# Substitutions in a minibinder against a Roadblock/LAMTOR2 domain

A leucine on one of the target's helices sat at the centre of this site, with phenylalanines from both binder helices gathered around it. The target was a Roadblock/LAMTOR2 domain-containing protein from Teredinibacter turnerae, and the binder was a 67-residue minibinder. All structures and binding effects described here were computed, and none was measured.

Target sequence: MSQLHLKRALLELSLEHGVIGCALVATDTGFVFASTLVQSEFEIIAESARDYWILHTKNTQAFDRLGDVRNISVQHQKGLLNVQPCDDQTLLVTLAKLGHVQWQNWPEKVANLAKNLSVSAN

Starting binder: SEAEEERITALIHQDGREIFGLLDRLEALLEAGDPADAKEIAAIQKRIDELFDRVEQRFNAVPDLMN

Co-folded model of the target and the binder:
């Protein structure tokens, strides 16, 4: 049941209007361990997106007054790449069409996804 | 094409709705814990696995949006 709940939650996010696909990425390694898009190009994109997170979070002293990073969005000419933490060990990478996703609504959705990660760690 | 992408997306949403309904049913059966439901539980699990596989194939068919 726990793996099915994780797969359900990831599918629910990927069905959101404007979302092209989602991947769960290990923060420390960049390993993509779950994805709704199983293509080598998306896995490379997801691993590269994790590097944005690592670079920014390792340089946190410059940003101390802003508090912790909530997410990183990178707008490309044809799409948007978003990186959000699910838990200490996992990032959610989302590829989306420009201008469709209301990212301010995503923290609750990602928190619900993250509940399935602690159970799956059994 | 844009029309084909919309059709595939609609098929993904249709499969997603079936998956969600089957997961709700499976969860109810497992909570009830009635051994008489064992064959239905197994059939539902198999159908869910088949649907997730099909959804994955359909998502992979859409990524021409990335090109």
């Amino acid at each position: 049941m726990s793996q099915l709940h994780l797969k359900r939650a990831l599918l629910e996010l990927s069905l959101e209007h404007g979302v092209i696909g989602c991947a769960l990425v290990a923060t420390d390694t960049g390993f993509v361990f779950a994805s709704t898009l199983v293509q080598s190009e998306f896995e490379i994109i997801a691993e590269s997106a994790r590097d944005y997170w690592i670079l920014h979070t390792k340089n946190t002293q410059a940003f101390d007054r802003l508090g912790d990073v909530r997410n990183i969005s990178v707008q490309h000419q044809k799409g948007l790449l978003n990186v959000q933490p699910c838990d200490d060990q996992t990032l959610l990478v989302t590829l989306a069409k420009l201008g469709h996703v209301q990212w301010q609504n995503w923290p609750e959705k990602v928190a619900n996804l993250a509940k399935n990660l602690s159970v799956s760690a059994n | 094409s844009e029309a084909e992408e919309e059709r595939i997306t609609a098929l993904i949403h249709q499969d997603g709705r079936e998956i969600f309904g089957l997961l709700d049913r499976l969860e109810a059966l497992l909570e009830a814990g009635d051994p008489a439901d064992a064959k239905e539980i197994a059939a539902i699990q198999k159908r869910i696995d088949e649907l997730f596989d099909r959804v994955e194939q359909r998502f992979n068919a859409v990524p021409d949006l990335m090109n």

That leucine was the target's Leu11. In the starting model, the binder's first helix lay along the target's Met1, Leu4, Arg8, Leu11 and Leu15, while its second helix reached from Lys7 to the loop carrying Thr36, Val38 and Gln39. Each mutant was compared with the working design, meaning the best one up to that point.

## Mutant 1: D64N

D64N was expected to enhance affinity greatly. Asp64, in the binder's second helix, had made no steady target contact, whereas Asn64 packed against the target's Ile20. The binder's Met66 also reached target Leu37, and its Asn67 gained a hydrogen bond to Gln39. Removing a negative charge may have let this end of the binder settle against a partly hydrophobic surface. D64N was carried forward.

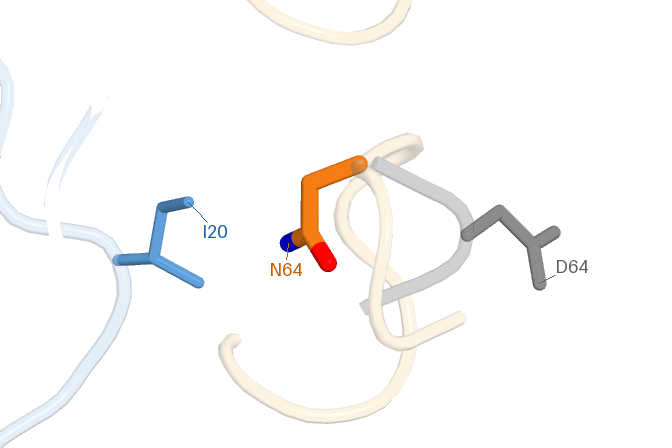
D64N beside target Ile20, with the old side chain gray, the new one orange and target residues blue. Here and below, any dashes link polar atoms that lie close in one sampled model; the discussion ignores those that don't recur across predictions.

## Mutant 2: I12V

I12V was far inferior by the score and was dropped. Ile12, in the first helix, had only grazed the target's Leu15, yet the valine mutant could not be placed with confidence. So light a contact did not explain such a large loss.

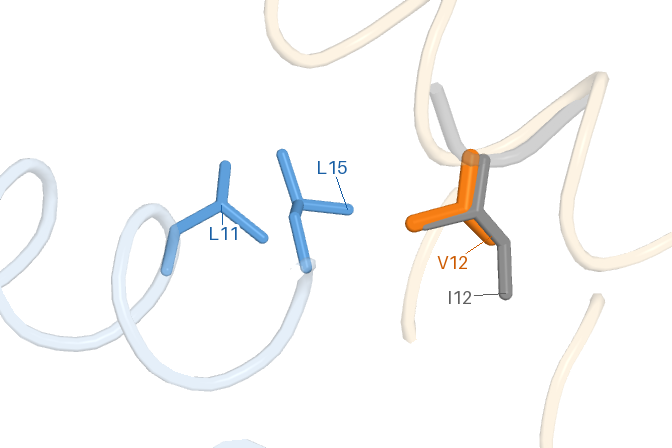
I12V laid onto the earlier design's pose, with target Leu11 and Leu15.

## Mutant 3: E27M

With E27M, the modelled interaction got much weaker, and Glu27 stayed. This first-helix glutamate had rested against the target's Met1. Methionine might seem a natural partner for another methionine, but no reliable pose emerged, leaving the cause unclear.

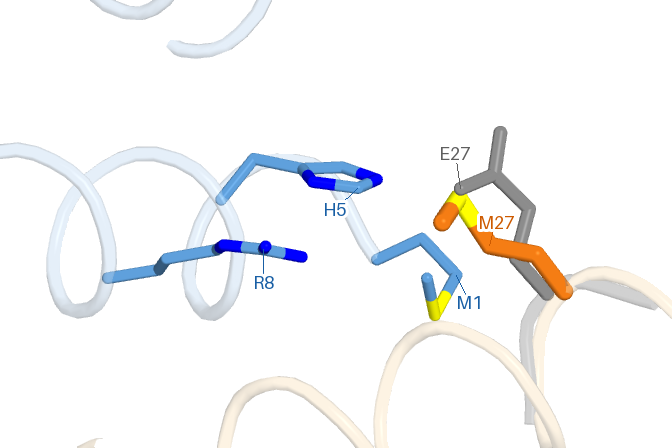
E27M superimposed on the earlier pose, near target Met1, His5 and Arg8.

## Mutant 4: L26N

L26N was expected to reduce affinity and was set aside. Leu26, in the first helix, had packed against the target's Met1. Asn26 only brushed it, and the binder's Leu30 lost its contact with Met1 too. A polar amide probably made a poorer cover for the greasy methionine side chain.

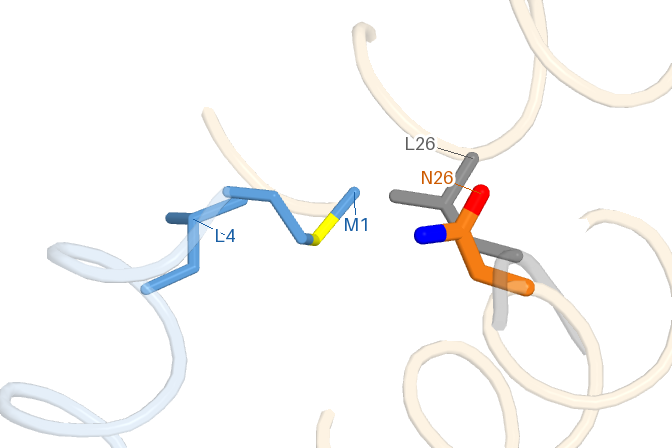
L26N with target Met1 and Leu4.

## Mutant 5: E56L

The E56L mutant proved far inferior by the score and was discarded. Glu56, in the second helix, had lain against the target's Val38, but leucine met Thr36 instead. Despite new contacts from the second helix, the binder's Phe20 lost target Leu11 and Leu15, and its Glu5 lost a salt bridge to Lys97. The branched side chain may have shifted the binder at the first helix's expense.

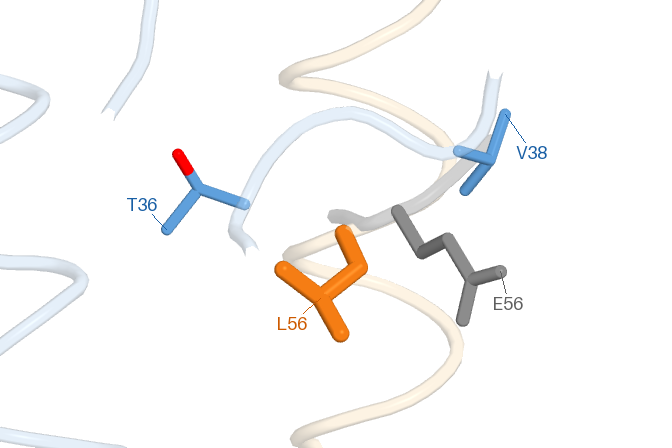
E56L with target Thr36 and Val38.

## Mutant 6: F59K

F59K made the modelled interaction much weaker and was not kept. Phe59, in the second helix, had covered the target's Leu11, Ser14 and Thr36. The lysine mutant had no dependable pose, plausibly because a flexible, charged side chain could not replace a broad nonpolar ring at the centre of the site.

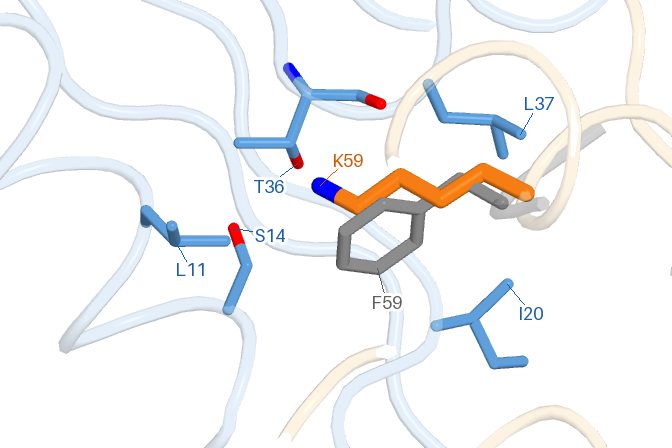
F59K laid onto the earlier pose, among target Leu11, Ser14, Ile20, Thr36 and Leu37.

## Mutant 7: E56D

A large reduction in affinity was expected from E56D, so Glu56 remained. Aspartate kept the charge but lost the contact with target Val38, apparently for lack of reach. The binder's Ile48 and Phe52 gained target Leu4, and its Ile12 gained Leu15, but its Phe20 slipped off Leu15.

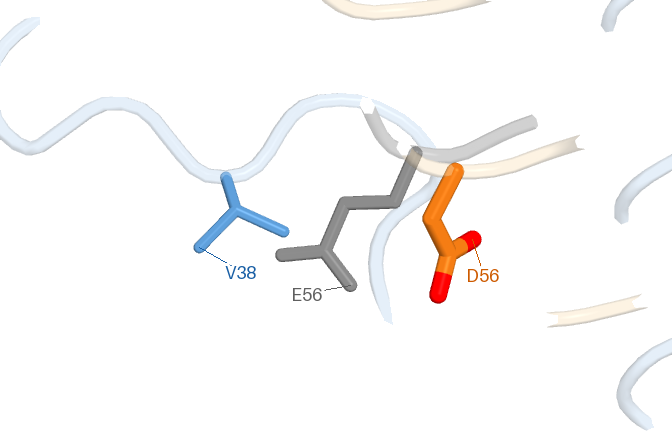
E56D beside target Val38.

## Mutant 8: N60S

N60S was inferior by the score and was not adopted. Asn60, in the second helix, had formed a hydrogen bond to the backbone of the target's Val38. Ser60 made a backbone hydrogen bond with Gln39 instead, which seemed an incomplete replacement in this design.

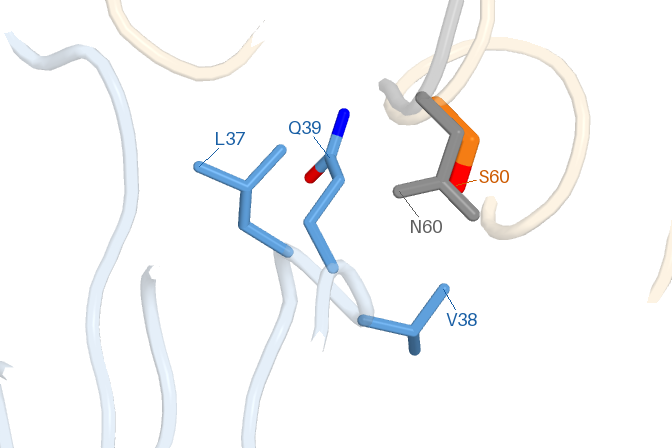
N60S with target Leu37, Val38 and Gln39.

## Mutant 9: E5N

The modelled interaction got much weaker with E5N, which was dropped. Glu5, early in the first helix, had formed a salt bridge with the target's Lys97, whereas the shorter, neutral asparagine found no steady partner. The binder's Phe59 traded target Ser14 for Leu37, and its Met66 and Asn67 lost Leu37 and Gln39, respectively.

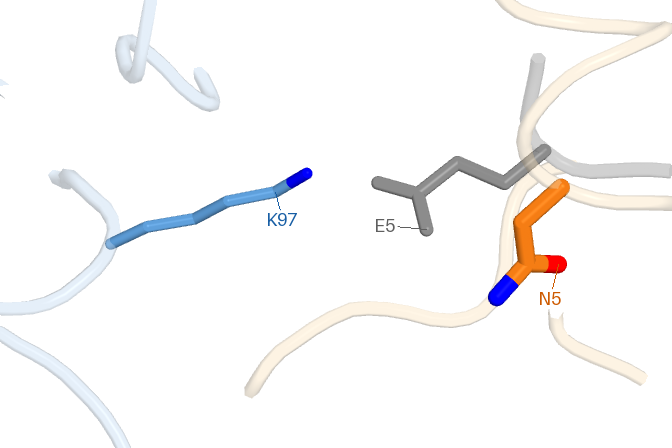
E5N beside target Lys97.

## Mutant 10: E5Q

E5Q was expected to reduce affinity sharply, and Glu5 was retained. Glutamine had nearly the same length and shape as glutamate, yet hardly touched the target's Lys97. The hydrogen bond from binder Asn67 to target Gln39 also disappeared. Together with E5N, this suggested that the negative charge itself mattered.

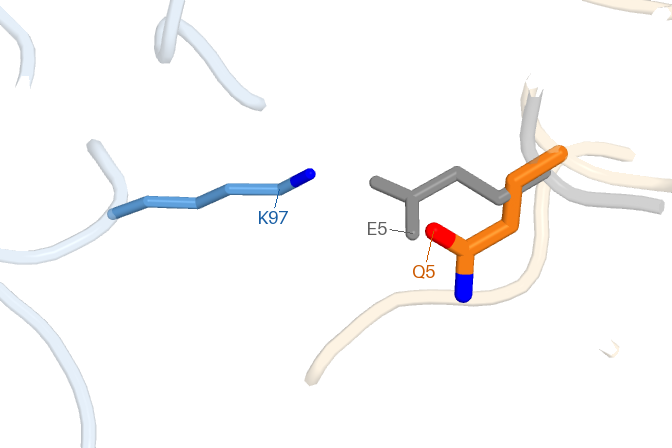
E5Q beside target Lys97.

## Mutant 11: N67H

By the score, N67H was far inferior, and it went no further. At the binder's C-terminus, histidine kept the hydrogen bond that asparagine had made to the target's Gln39, and binder Asn60 added a backbone hydrogen bond with the same residue. These contacts did not account for the loss.

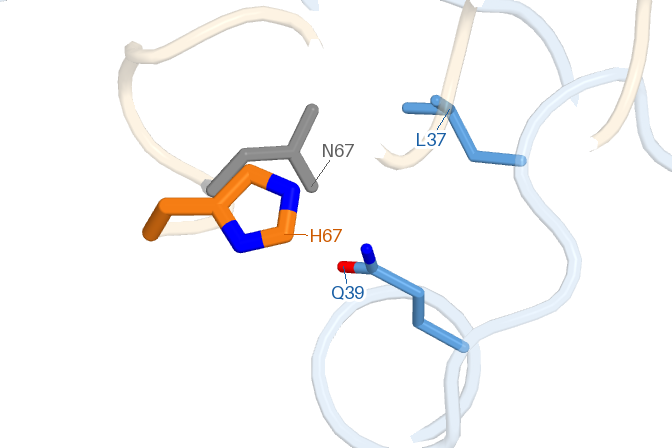
N67H with target Leu37 and Gln39.

## Mutant 12: E56Y

E56Y left the modelled interaction much weaker and was discarded. Tyrosine packed against the target's Lys7 in place of Val38. The first helix gained some contacts, but its Phe20 lost target Leu11, Glu12 and Leu15. As with leucine and aspartate at position 56, leaving Val38 coincided with a disturbed Phe20, suggesting a shift of the whole binder.

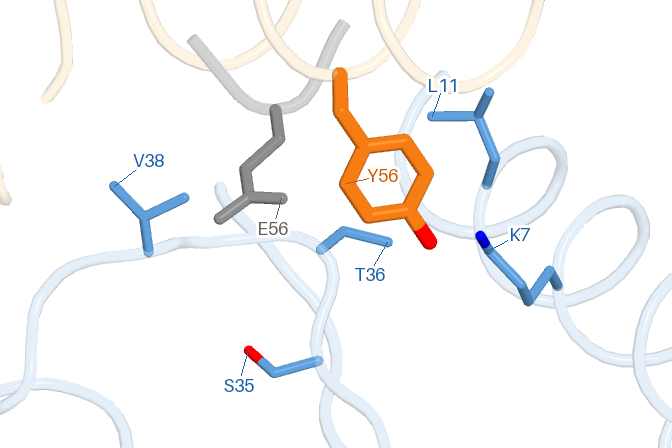
E56Y with target Lys7, Leu11, Ser35, Thr36 and Val38.

## Mutant 13: P63F

P63F was superior by the score. Pro63, late in the second helix, had made no steady target contact. Phenylalanine nestled among the target's Ile20, Phe42, Ile45 and Leu95, with Gln39 and Glu41 alongside, and the gain probably came from filling this largely hydrophobic pocket.

Nearby, binder Met66 moved from target Leu37 and Phe42 to Ile20, which binder Leu65 gave up. The binder's Ile19 gained Leu11, and its Phe59 gained Leu37. P63F joined D64N in the working design.

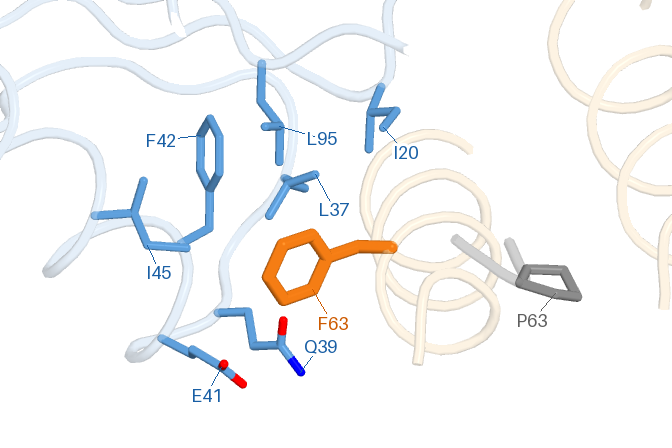
P63F, with the old binder laid onto the new pose, among target Ile20, Leu37, Gln39, Glu41, Phe42, Ile45 and Leu95.

## Mutant 14: E56K

E56K was expected to leave affinity about the same, and the working design kept Glu56. Lysine packed against the target's Val38 as glutamate had, despite its opposite charge. Set against the leucine, aspartate and tyrosine mutants, this suggested that a long, flexible side chain lying along Val38 mattered more than the sign of its charge.

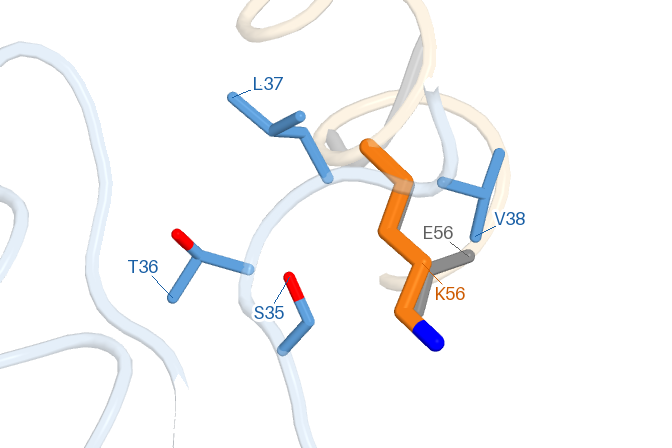
E56K with target Ser35, Thr36, Leu37 and Val38.

## Mutant 15: F63R

Under F63R, the modelled interaction got much weaker, so Phe63 stayed. Arginine formed a salt bridge with the target's Glu41 and touched Ile20 and Leu37, but gave up Gln39, Phe42, Ile45 and Leu95. Binder Phe59 also lost target Leu37. An ion pair at the rim apparently could not repay the loss of hydrophobic packing.

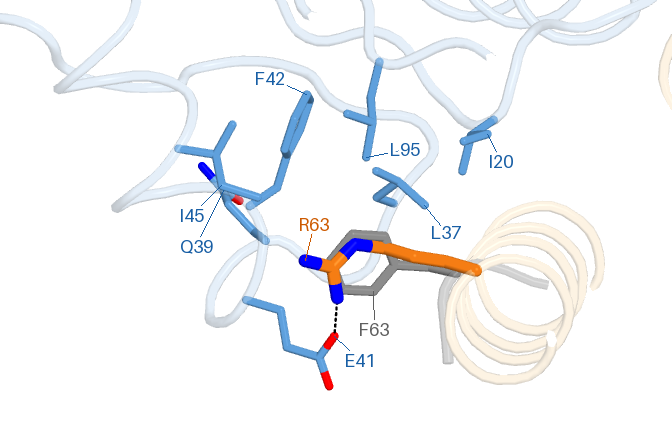
F63R among target Ile20, Leu37, Gln39, Glu41, Phe42, Ile45 and Leu95.

## Mutant 16: I48D

I48D was far inferior by the score and was set aside. Ile48, in the second helix, had lightly touched the target's Leu4, and aspartate made no steady contact. That small change hardly explained the result, though a charge here might have disturbed packing between the binder's own helices.

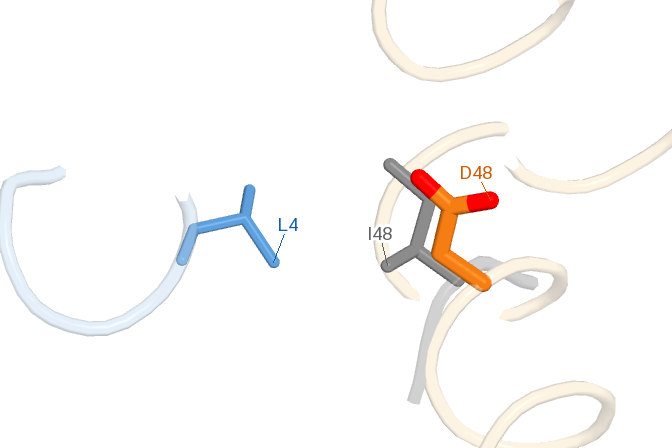
I48D beside target Leu4.

## Mutant 17: F59E

F59E was expected to reduce affinity greatly and was not kept. Glutamate formed a hydrogen bond to the target's Ser14 and still touched Thr36, but lost the ring's contacts with Leu11 and Leu37. Both charges had now fared poorly at this position, pointing to a need for nonpolar bulk.

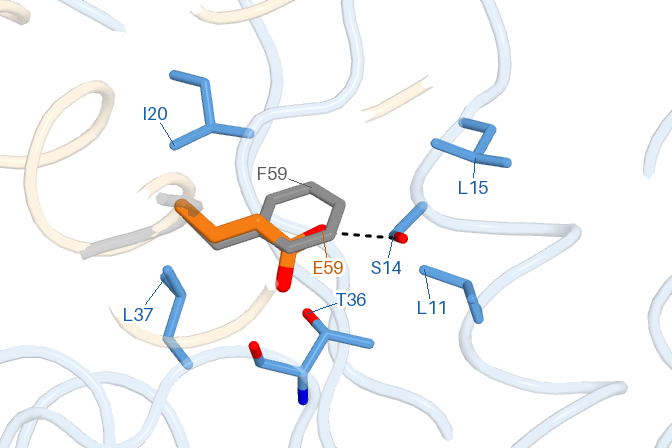
F59E among target Leu11, Ser14, Leu15, Ile20, Thr36 and Leu37.

## Mutant 18: N60S

Made with Phe63 present, N60S left the modelled interaction essentially unchanged, and Asn60 was retained. This time serine preserved the hydrogen bond to the backbone of target Val38, packed against that residue and added a hydrogen bond to Glu41. Meanwhile, binder Phe63 lost target Gln39, Glu41 and Phe42. The changes may have cancelled, and the contrast with mutant 8 suggested that a substitution's effect depended on its neighbours.

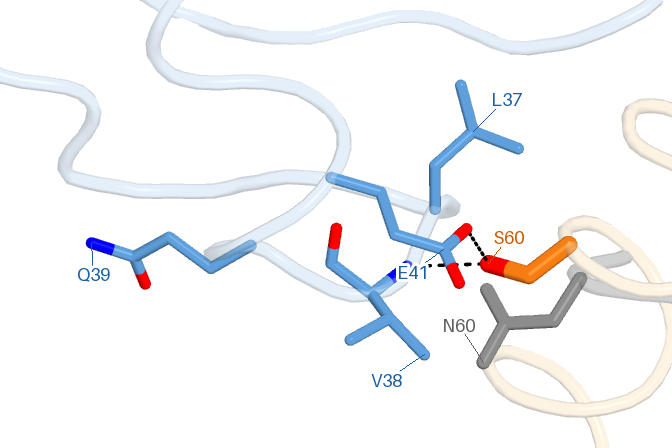
N60S with target Leu37, Val38, Gln39 and Glu41.

## The final design

The best design carried P63F and D64N. It was far superior to the start by the score, and its interface was predicted with confidence. In this model, binder Asn64 formed a hydrogen bond to the target's Gln39.

Final binder: SEAEEERITALIHQDGREIFGLLDRLEALLEAGDPADAKEIAAIQKRIDELFDRVEQRFNAVFNLMN

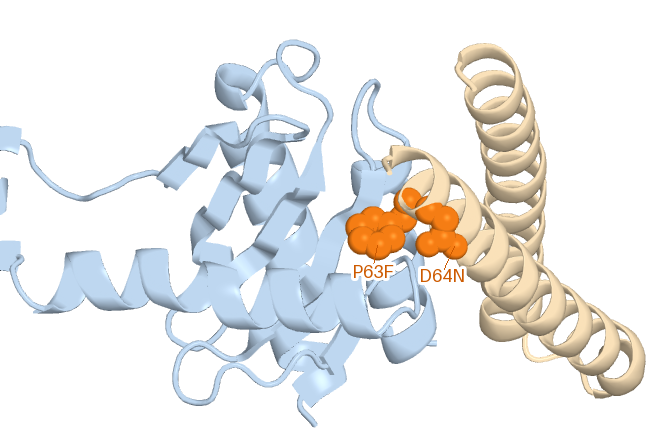
The final complex, with the target pale blue, the binder pale orange and the side chains that differ from the start as orange spheres.

## What this target wants from a binder

The predictions favored aromatic side chains on the target's hydrophobic surfaces: binder Phe59 over Leu11 and Leu37, and Phe63 in the pocket of Ile20, Phe42, Ile45 and Leu95. Binder Phe20 and Phe52 also met Leu11, and Leu23 and Asp24 engaged Arg8, though these binder positions were never varied.

Around this core, the models preferred a negative charge at binder position 5 for target Lys97, a nonpolar residue at 26 for Met1, and a long, flexible glutamate or lysine at 56 for Val38. Position 60 did best when it bonded to the Val38 backbone, and neutral asparagine was favored over aspartate at 64.

The predictions argued against charged residues at binder positions 48, 59 and 63, even where they gained a polar contact, and against substitutions that pulled Phe20 off target Leu15. They also favored keeping the binder's Ile12, Glu27 and Asn67, whose importance their contacts did not explain.